The binder covered a mostly helical surface of an Hpt domain-containing protein from Poseidonocella sedimentorum, where glutamates lay among hydrophobic side chains. The binder was a 112-residue nanobody, numbered sequentially along its chain rather than by an antibody scheme, and the target was numbered the same way.

Target: MGKVSELRRTECAGLEAAPLEILTRVLDPYQAEEVLCNALEELAVRLGHLERICAARDEAGIRMAASGVSKVAGRLGMIRLVQVAGDLQQSLSNDDQVARAAIEARLMRLGEASLMAFWERQEYGC

Starting design: EVQLVESGGGLVQAGGSLRLSCVASGIFSPGLSMAWYRQPPGNERDWVATIRFRRIKYADSVKGRFTVSRDNAKNTLYLQMNSLEPEDTATYYCWDVVFKIWGQGTLVTVSS

The two are predicted to dock like this:
Amino acid sequence: MGKVSELRRTECAGLEAAPLEILTRVLDPYQAEEVLCNALEELAVRLGHLERICAARDEAGIRMAASGVSKVAGRLGMIRLVQVAGDLQQSLSNDDQVARAAIEARLMRLGEASLMAFWERQEYGC
Amino acid sequence: EVQLVESGGGLVQAGGSLRLSCVASGIFSPGLSMAWYRQPPGNERDWVATIRFRRIKYADSVKGRFTVSRDNAKNTLYLQMNSLEPEDTATYYCWDVVFKIWGQGTLVTVSS
């Protein structure tokens, strides 16, 4: 059973530079931006869906939705988000609702931070 | 849940300018794909402009007069309207393309 770790208010979960760099080696910059923007928008939709499913306490739905978040996050190089989404999936095998709720909260905060980090990199050149 | 709130509408004389704001709230709103629409009195909503990331497209009727911009730190979309004409009178709405959410609208009235 996973134990909730305390997250800092501003968690740095930003995009790895490698995904954009890799895409620009194969695609022109416009195509690379479209691929990343589409993936980021998909992640946002999946995170919103997962939040609703968690509130409804639909365990089968949580497993499927967390898996979807993990796959998109993996394509974006968001390693920490992949790990927490995996932790949520594993928590469904336990009978510890407090631990599950804490992992859910961490996932939502990390998801938000990951989406914001995309904008920070594009505006500030990280 | 994503919510959009427009502001900045009002009464302005022809030739004047207004700047509309659309503030997005919600933890998963990246604001990458958004649009402005307007609904003239007694008519259907008409597309005004779309922004995707940093690419902007405008309806022919507003090109050169309207400018879209975005402040990502404030999660706010702007519509700068210059050289306003009475035909620009409408309720203006912002639209989040991904979440398919409308704002409440802000009324712009352009008098002769």

All structures and outcomes came from computation, and none was measured in an assay. At the start, the binder's CDR1 placed F28 against the target's L47, G48, M108 and L115, while its CDR2 arginines faced the target's E33, E34 and E41. Each design was built on the best so far, the reference, and compared with it.

P30K with G31F, both in CDR1, was predicted to favor binding. Binder P30 had touched the target's A44 and made a backbone hydrogen bond to W119; the lysine instead formed a salt bridge with E112. G31 had only grazed W119, whereas the phenylalanine covered E112, L115 and M116. Charge pairing and added hydrophobic burial could each have helped. The design became the reference.

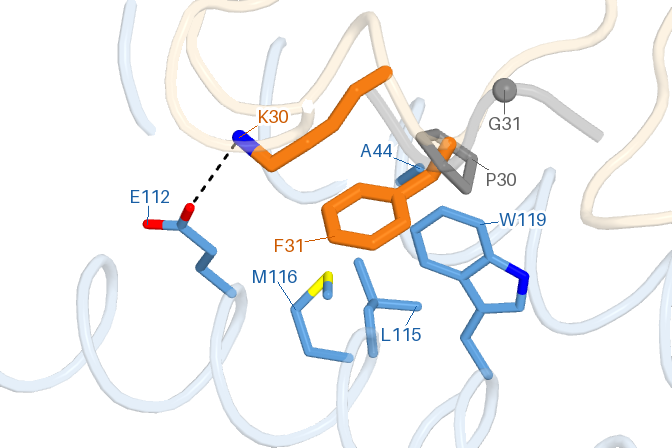
G31F and P30K near target A44, E112, L115, M116 and W119, with old side chains gray, new ones orange and target residues blue. Here and below, any dashes link polar atoms that lie close in one sampled model; the text follows the consensus of the predictions, so the two can differ.

For R52Y in CDR2, the computed effect was strongly unfavorable. The arginine had bridged the target's E34 and E41, hydrogen-bonded to N38 and touched C37. With tyrosine, the binder could not be placed reliably, which suggested that this acidic spot needed a positive charge.

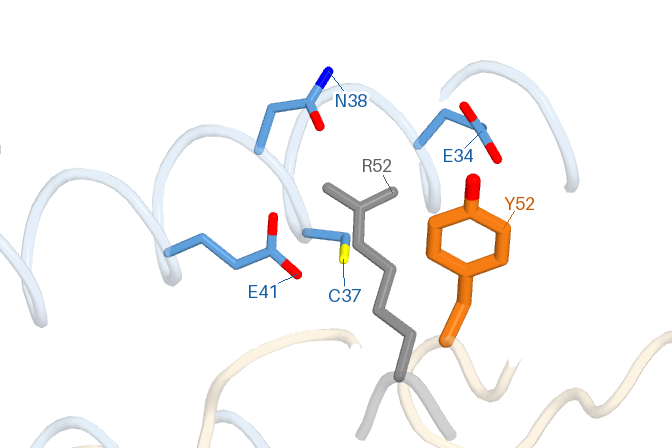
R52Y beside target E34, C37, N38 and E41.

Introducing S33R in CDR1 and F99Q in CDR3 lowered the predicted affinity. The arginine replaced the serine's hydrogen bonds to target E41 with a salt bridge, and the glutamine scarcely reached V45, where the phenylalanine had rested. Binder R52 already paired with E41, so a second arginine may have added little.

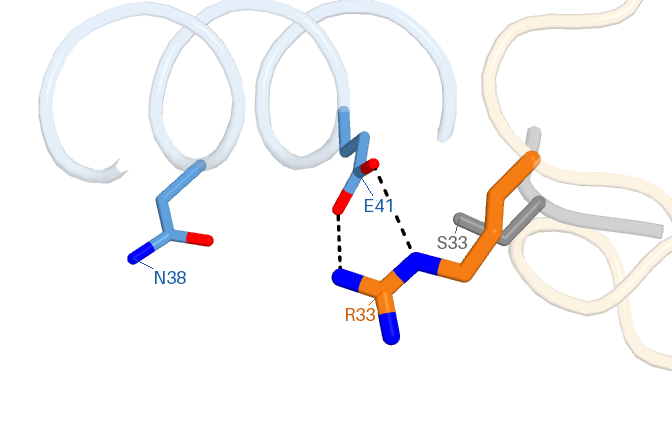
S33R beside target N38 and E41.

Following I27V and R52E, the modelled complex was less stable. The CDR1 valine settled against target E112, which the isoleucine had only brushed. Glutamate at 52 kept none of the arginine's contacts. Repulsion from E34 and E41 was the likelier cause, although the changes were not separated.

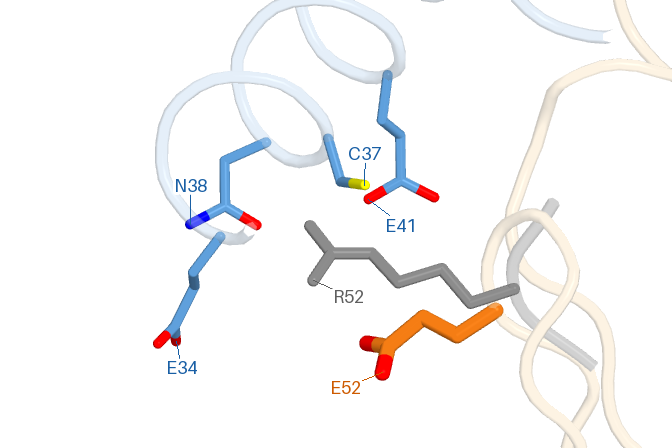
R52E beside target E34, C37, N38 and E41.

The design with F28W and F53R was predicted to enhance affinity. The tryptophan kept most of the phenylalanine's contacts across the target's L47, G48, M108, G111, E112 and L115, and added a hydrogen bond to E51. In CDR2, F53 had lain against C37, L40 and W119. The arginine still touched C37 and W119, but also paired with E33 and hydrogen-bonded to the backbone of F118, W119 and R121, at a helix end where free carbonyls typically welcome a positive group. Binder R55 gave up its own bridge to E33. Both changes entered the reference.

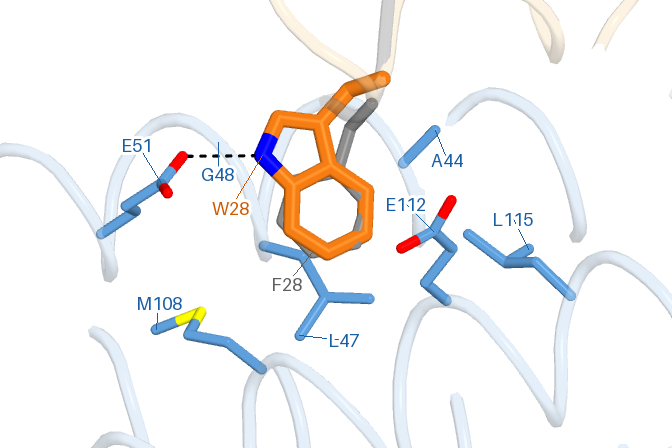
F28W among target A44, L47, G48, E51, M108, E112 and L115.

S33A with R53K was judged strongly unfavorable for predicted binding. The alanine kept the backbone hydrogen bond to target E41 but lacked the serine's hydroxyl. The lysine touched only W119, losing the E33 bridge and the backbone bonds. Charge alone seemed a poor substitute for arginine's broad guanidinium group, though S33A may have contributed.

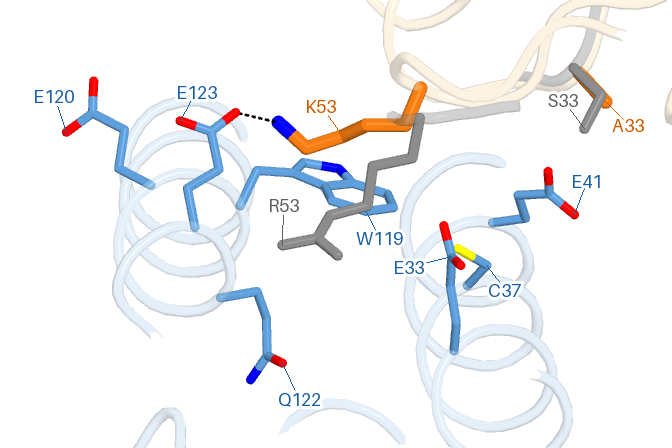
R53K and S33A near target E33, C37, E41 and W119.

W28L with K57F had a large unfavorable effect on modelled binding. The leucine reached the target's A44, L47 and E112, but lost G48, M108, G111, L115 and the bond to E51. In CDR2, K57 had barely met Y30, and the phenylalanine found no lasting partner. The underfilled site at 28 was the more plausible cause.

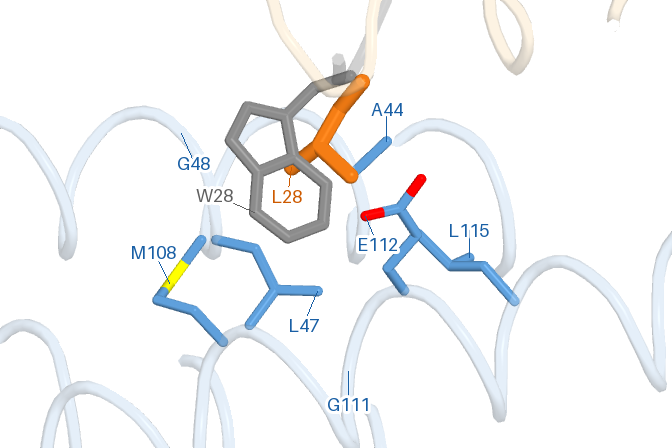
W28L among target A44, L47, G48, M108, G111, E112 and L115.

Introducing F31L and R54Y left the predicted affinity about the same. The leucine only skimmed target W119, giving up the ring's contacts with A44, E112, L115 and M116, and the tyrosine lost R54's hydrogen bond to the E120 backbone. New contacts from binder L32 to W119 and F99 to A44 may have compensated. Neither change was kept.

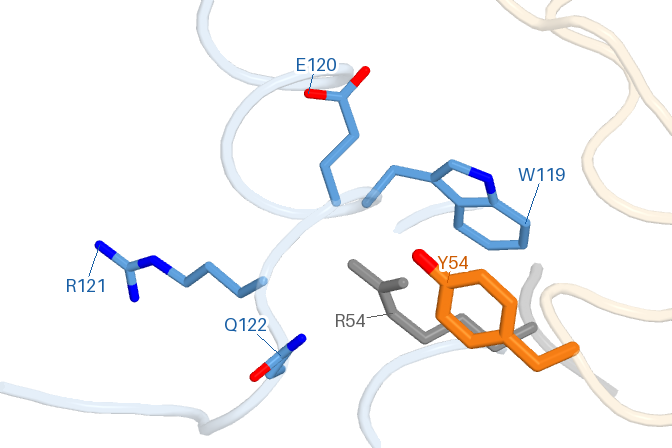
R54Y beside target W119, E120, R121 and Q122.

After W28H alone, the computed complex was far less stable. Of the tryptophan's partners, the histidine kept only L47. Nearby, binder K30 lost contact with target E112, and F31 with A44. A smaller, more polar ring apparently could neither fill the site nor steady the loop.

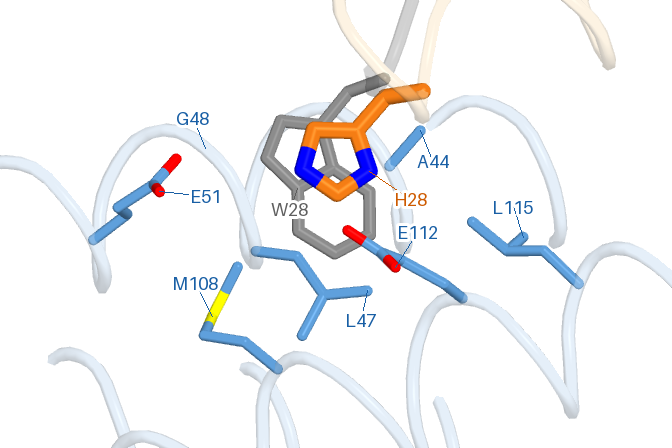
W28H among target A44, L47, G48, E51, M108, E112 and L115.

The W28F and R53G design was classed as lowering predicted affinity. The phenylalanine covered much the same surface as tryptophan, without the bond to target E51. The glycine left just a trace of contact with W119, although binder R55 regained its bridge to E33. Both gains in polar bonding from F28W and F53R were thus undone, and either loss could have mattered.

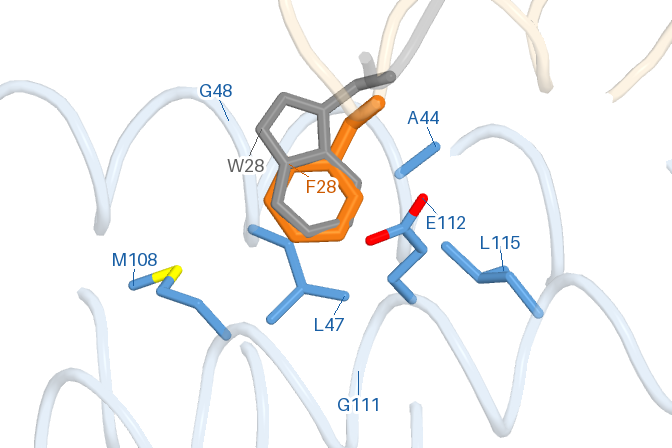
W28F among target A44, L47, G48, M108, G111, E112 and L115.

For R53H with R55I, the prediction was unfavorable. The histidine retained only target W119. R55 had touched Y30 and E33 and paired with E34, whereas the isoleucine hardly reached E33. Removing two positive charges from an acidic patch probably explained the decline.

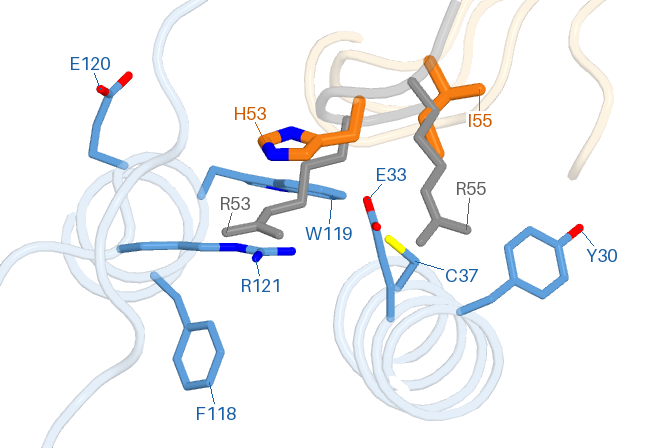
R53H and R55I near target Y30, E33, C37 and W119.

L32R with R53T proved strongly unfavorable in the modelling. Binder position 32, in CDR1, moved from target E41 to V45, and its new charge found no salt bridge. The threonine touched W119 and C126 but lacked R53's polar bonds. A new backbone hydrogen bond from binder R54 to C126 did not make up the difference.

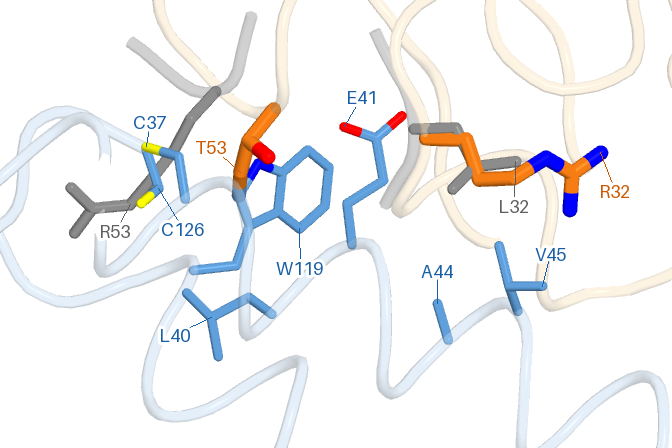
R53T and L32R near target C37, E41, V45, W119 and C126.

Introducing F31Y reduced the expected affinity. The tyrosine kept most of the phenylalanine's contacts and hydrogen-bonded to target E112, but binder K30 lost contact with E112 and M116, and W28 with M108. Since leucine had been tolerated here alongside R54Y, the hydroxyl's disturbance of neighbors seemed the likely cost.

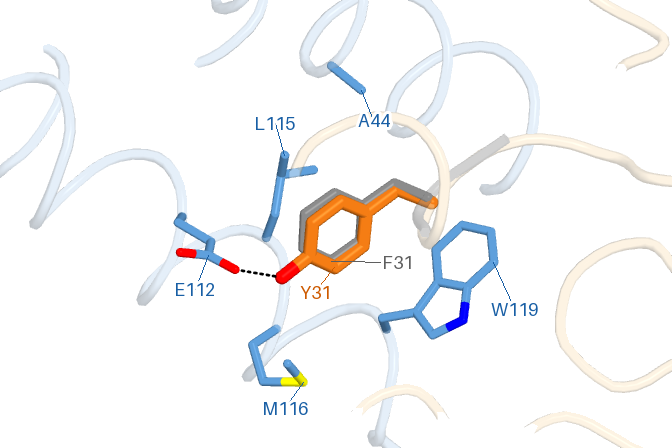
F31Y among target A44, E112, L115, M116 and W119.

With K30P and R53Y, the predicted complex became much less stable. The proline touched target A44 and L115 in place of the lysine's bridge to E112. The tyrosine rested on C37 and W119 without the arginine's polar bonds. The binder shifted, and W28 lost its bond to E51, perhaps because both loops had given up a charged anchor.

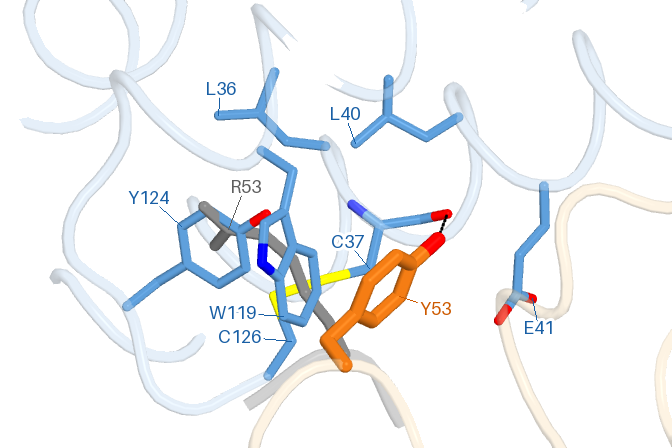
R53Y near target L36, C37, L40, E41 and W119.

The W28N and R53F design was rated as sharply lowering predicted affinity. The small, polar asparagine only brushed target A44 and L115. The phenylalanine lay against E33, C37, W119 and Q122 but offered no polar bonds. The binder again shifted, and its F31 left A44, E112 and L115. An earlier reference had carried F53, so suspicion fell more on W28N.

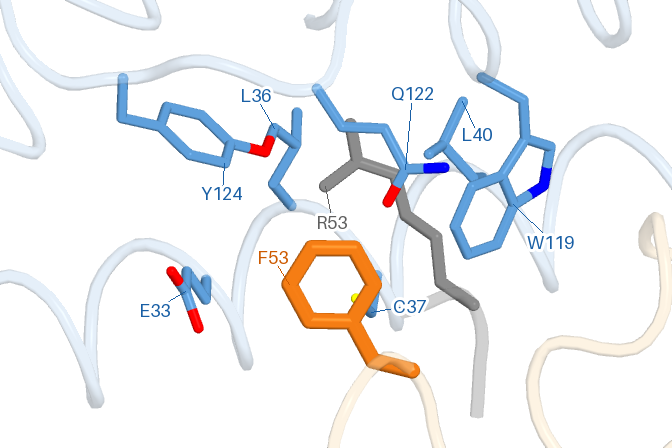
R53F near target E33, L36, C37, L40, W119 and Q122.

F99Q on its own was computed to favor binding. The glutamine touched target V45, as the phenylalanine had. Binder L32 also reached V45, while S33 lost its side-chain bond to E41. These contacts did not clearly explain the gain. The result pointed to S33R as the liability in the earlier pairing, though the reference had changed since. F99Q was kept.

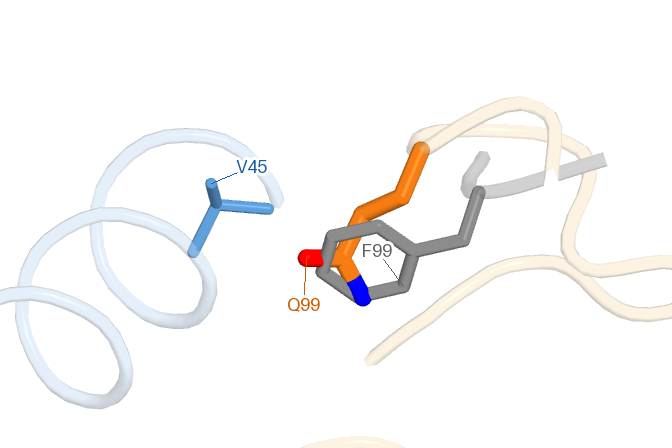
F99Q beside target V45.

The best design overall carried F28W, P30K, G31F, F53R and F99Q. It was predicted to bind far better than the start, with a confidently modelled interface.

Final design: EVQLVESGGGLVQAGGSLRLSCVASGIWSKFLSMAWYRQPPGNERDWVATIRRRRIKYADSVKGRFTVSRDNAKNTLYLQMNSLEPEDTATYYCWDVVQKIWGQGTLVTVSS

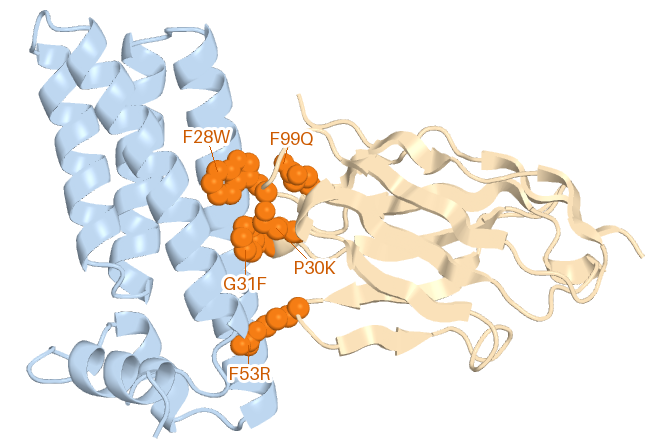
The final complex, with the target pale blue, the binder pale orange and side chains that differ from the start as orange spheres.

The predictions favored a binder anchored through CDR1 and CDR2. Position 28 called for a large aromatic, preferably tryptophan, to cover the target's L47, G48, M108 and L115 and bond to E51. Arginine suited 52, between E34 and E41, and 53, where it joined E33 to the backbone around W119. Lysine at 30 facing E112, phenylalanine at 31 and glutamine at 99 completed the favored set, while 31 and 54 showed some tolerance. The predictions argued against small or polar side chains at 28, tyrosine at 31 and giving up either anchoring arginine, even for lysine at 53. Designs adding arginine at 32 or 33 also fared worse, though those changes, like all those at 53, were only tried in combination.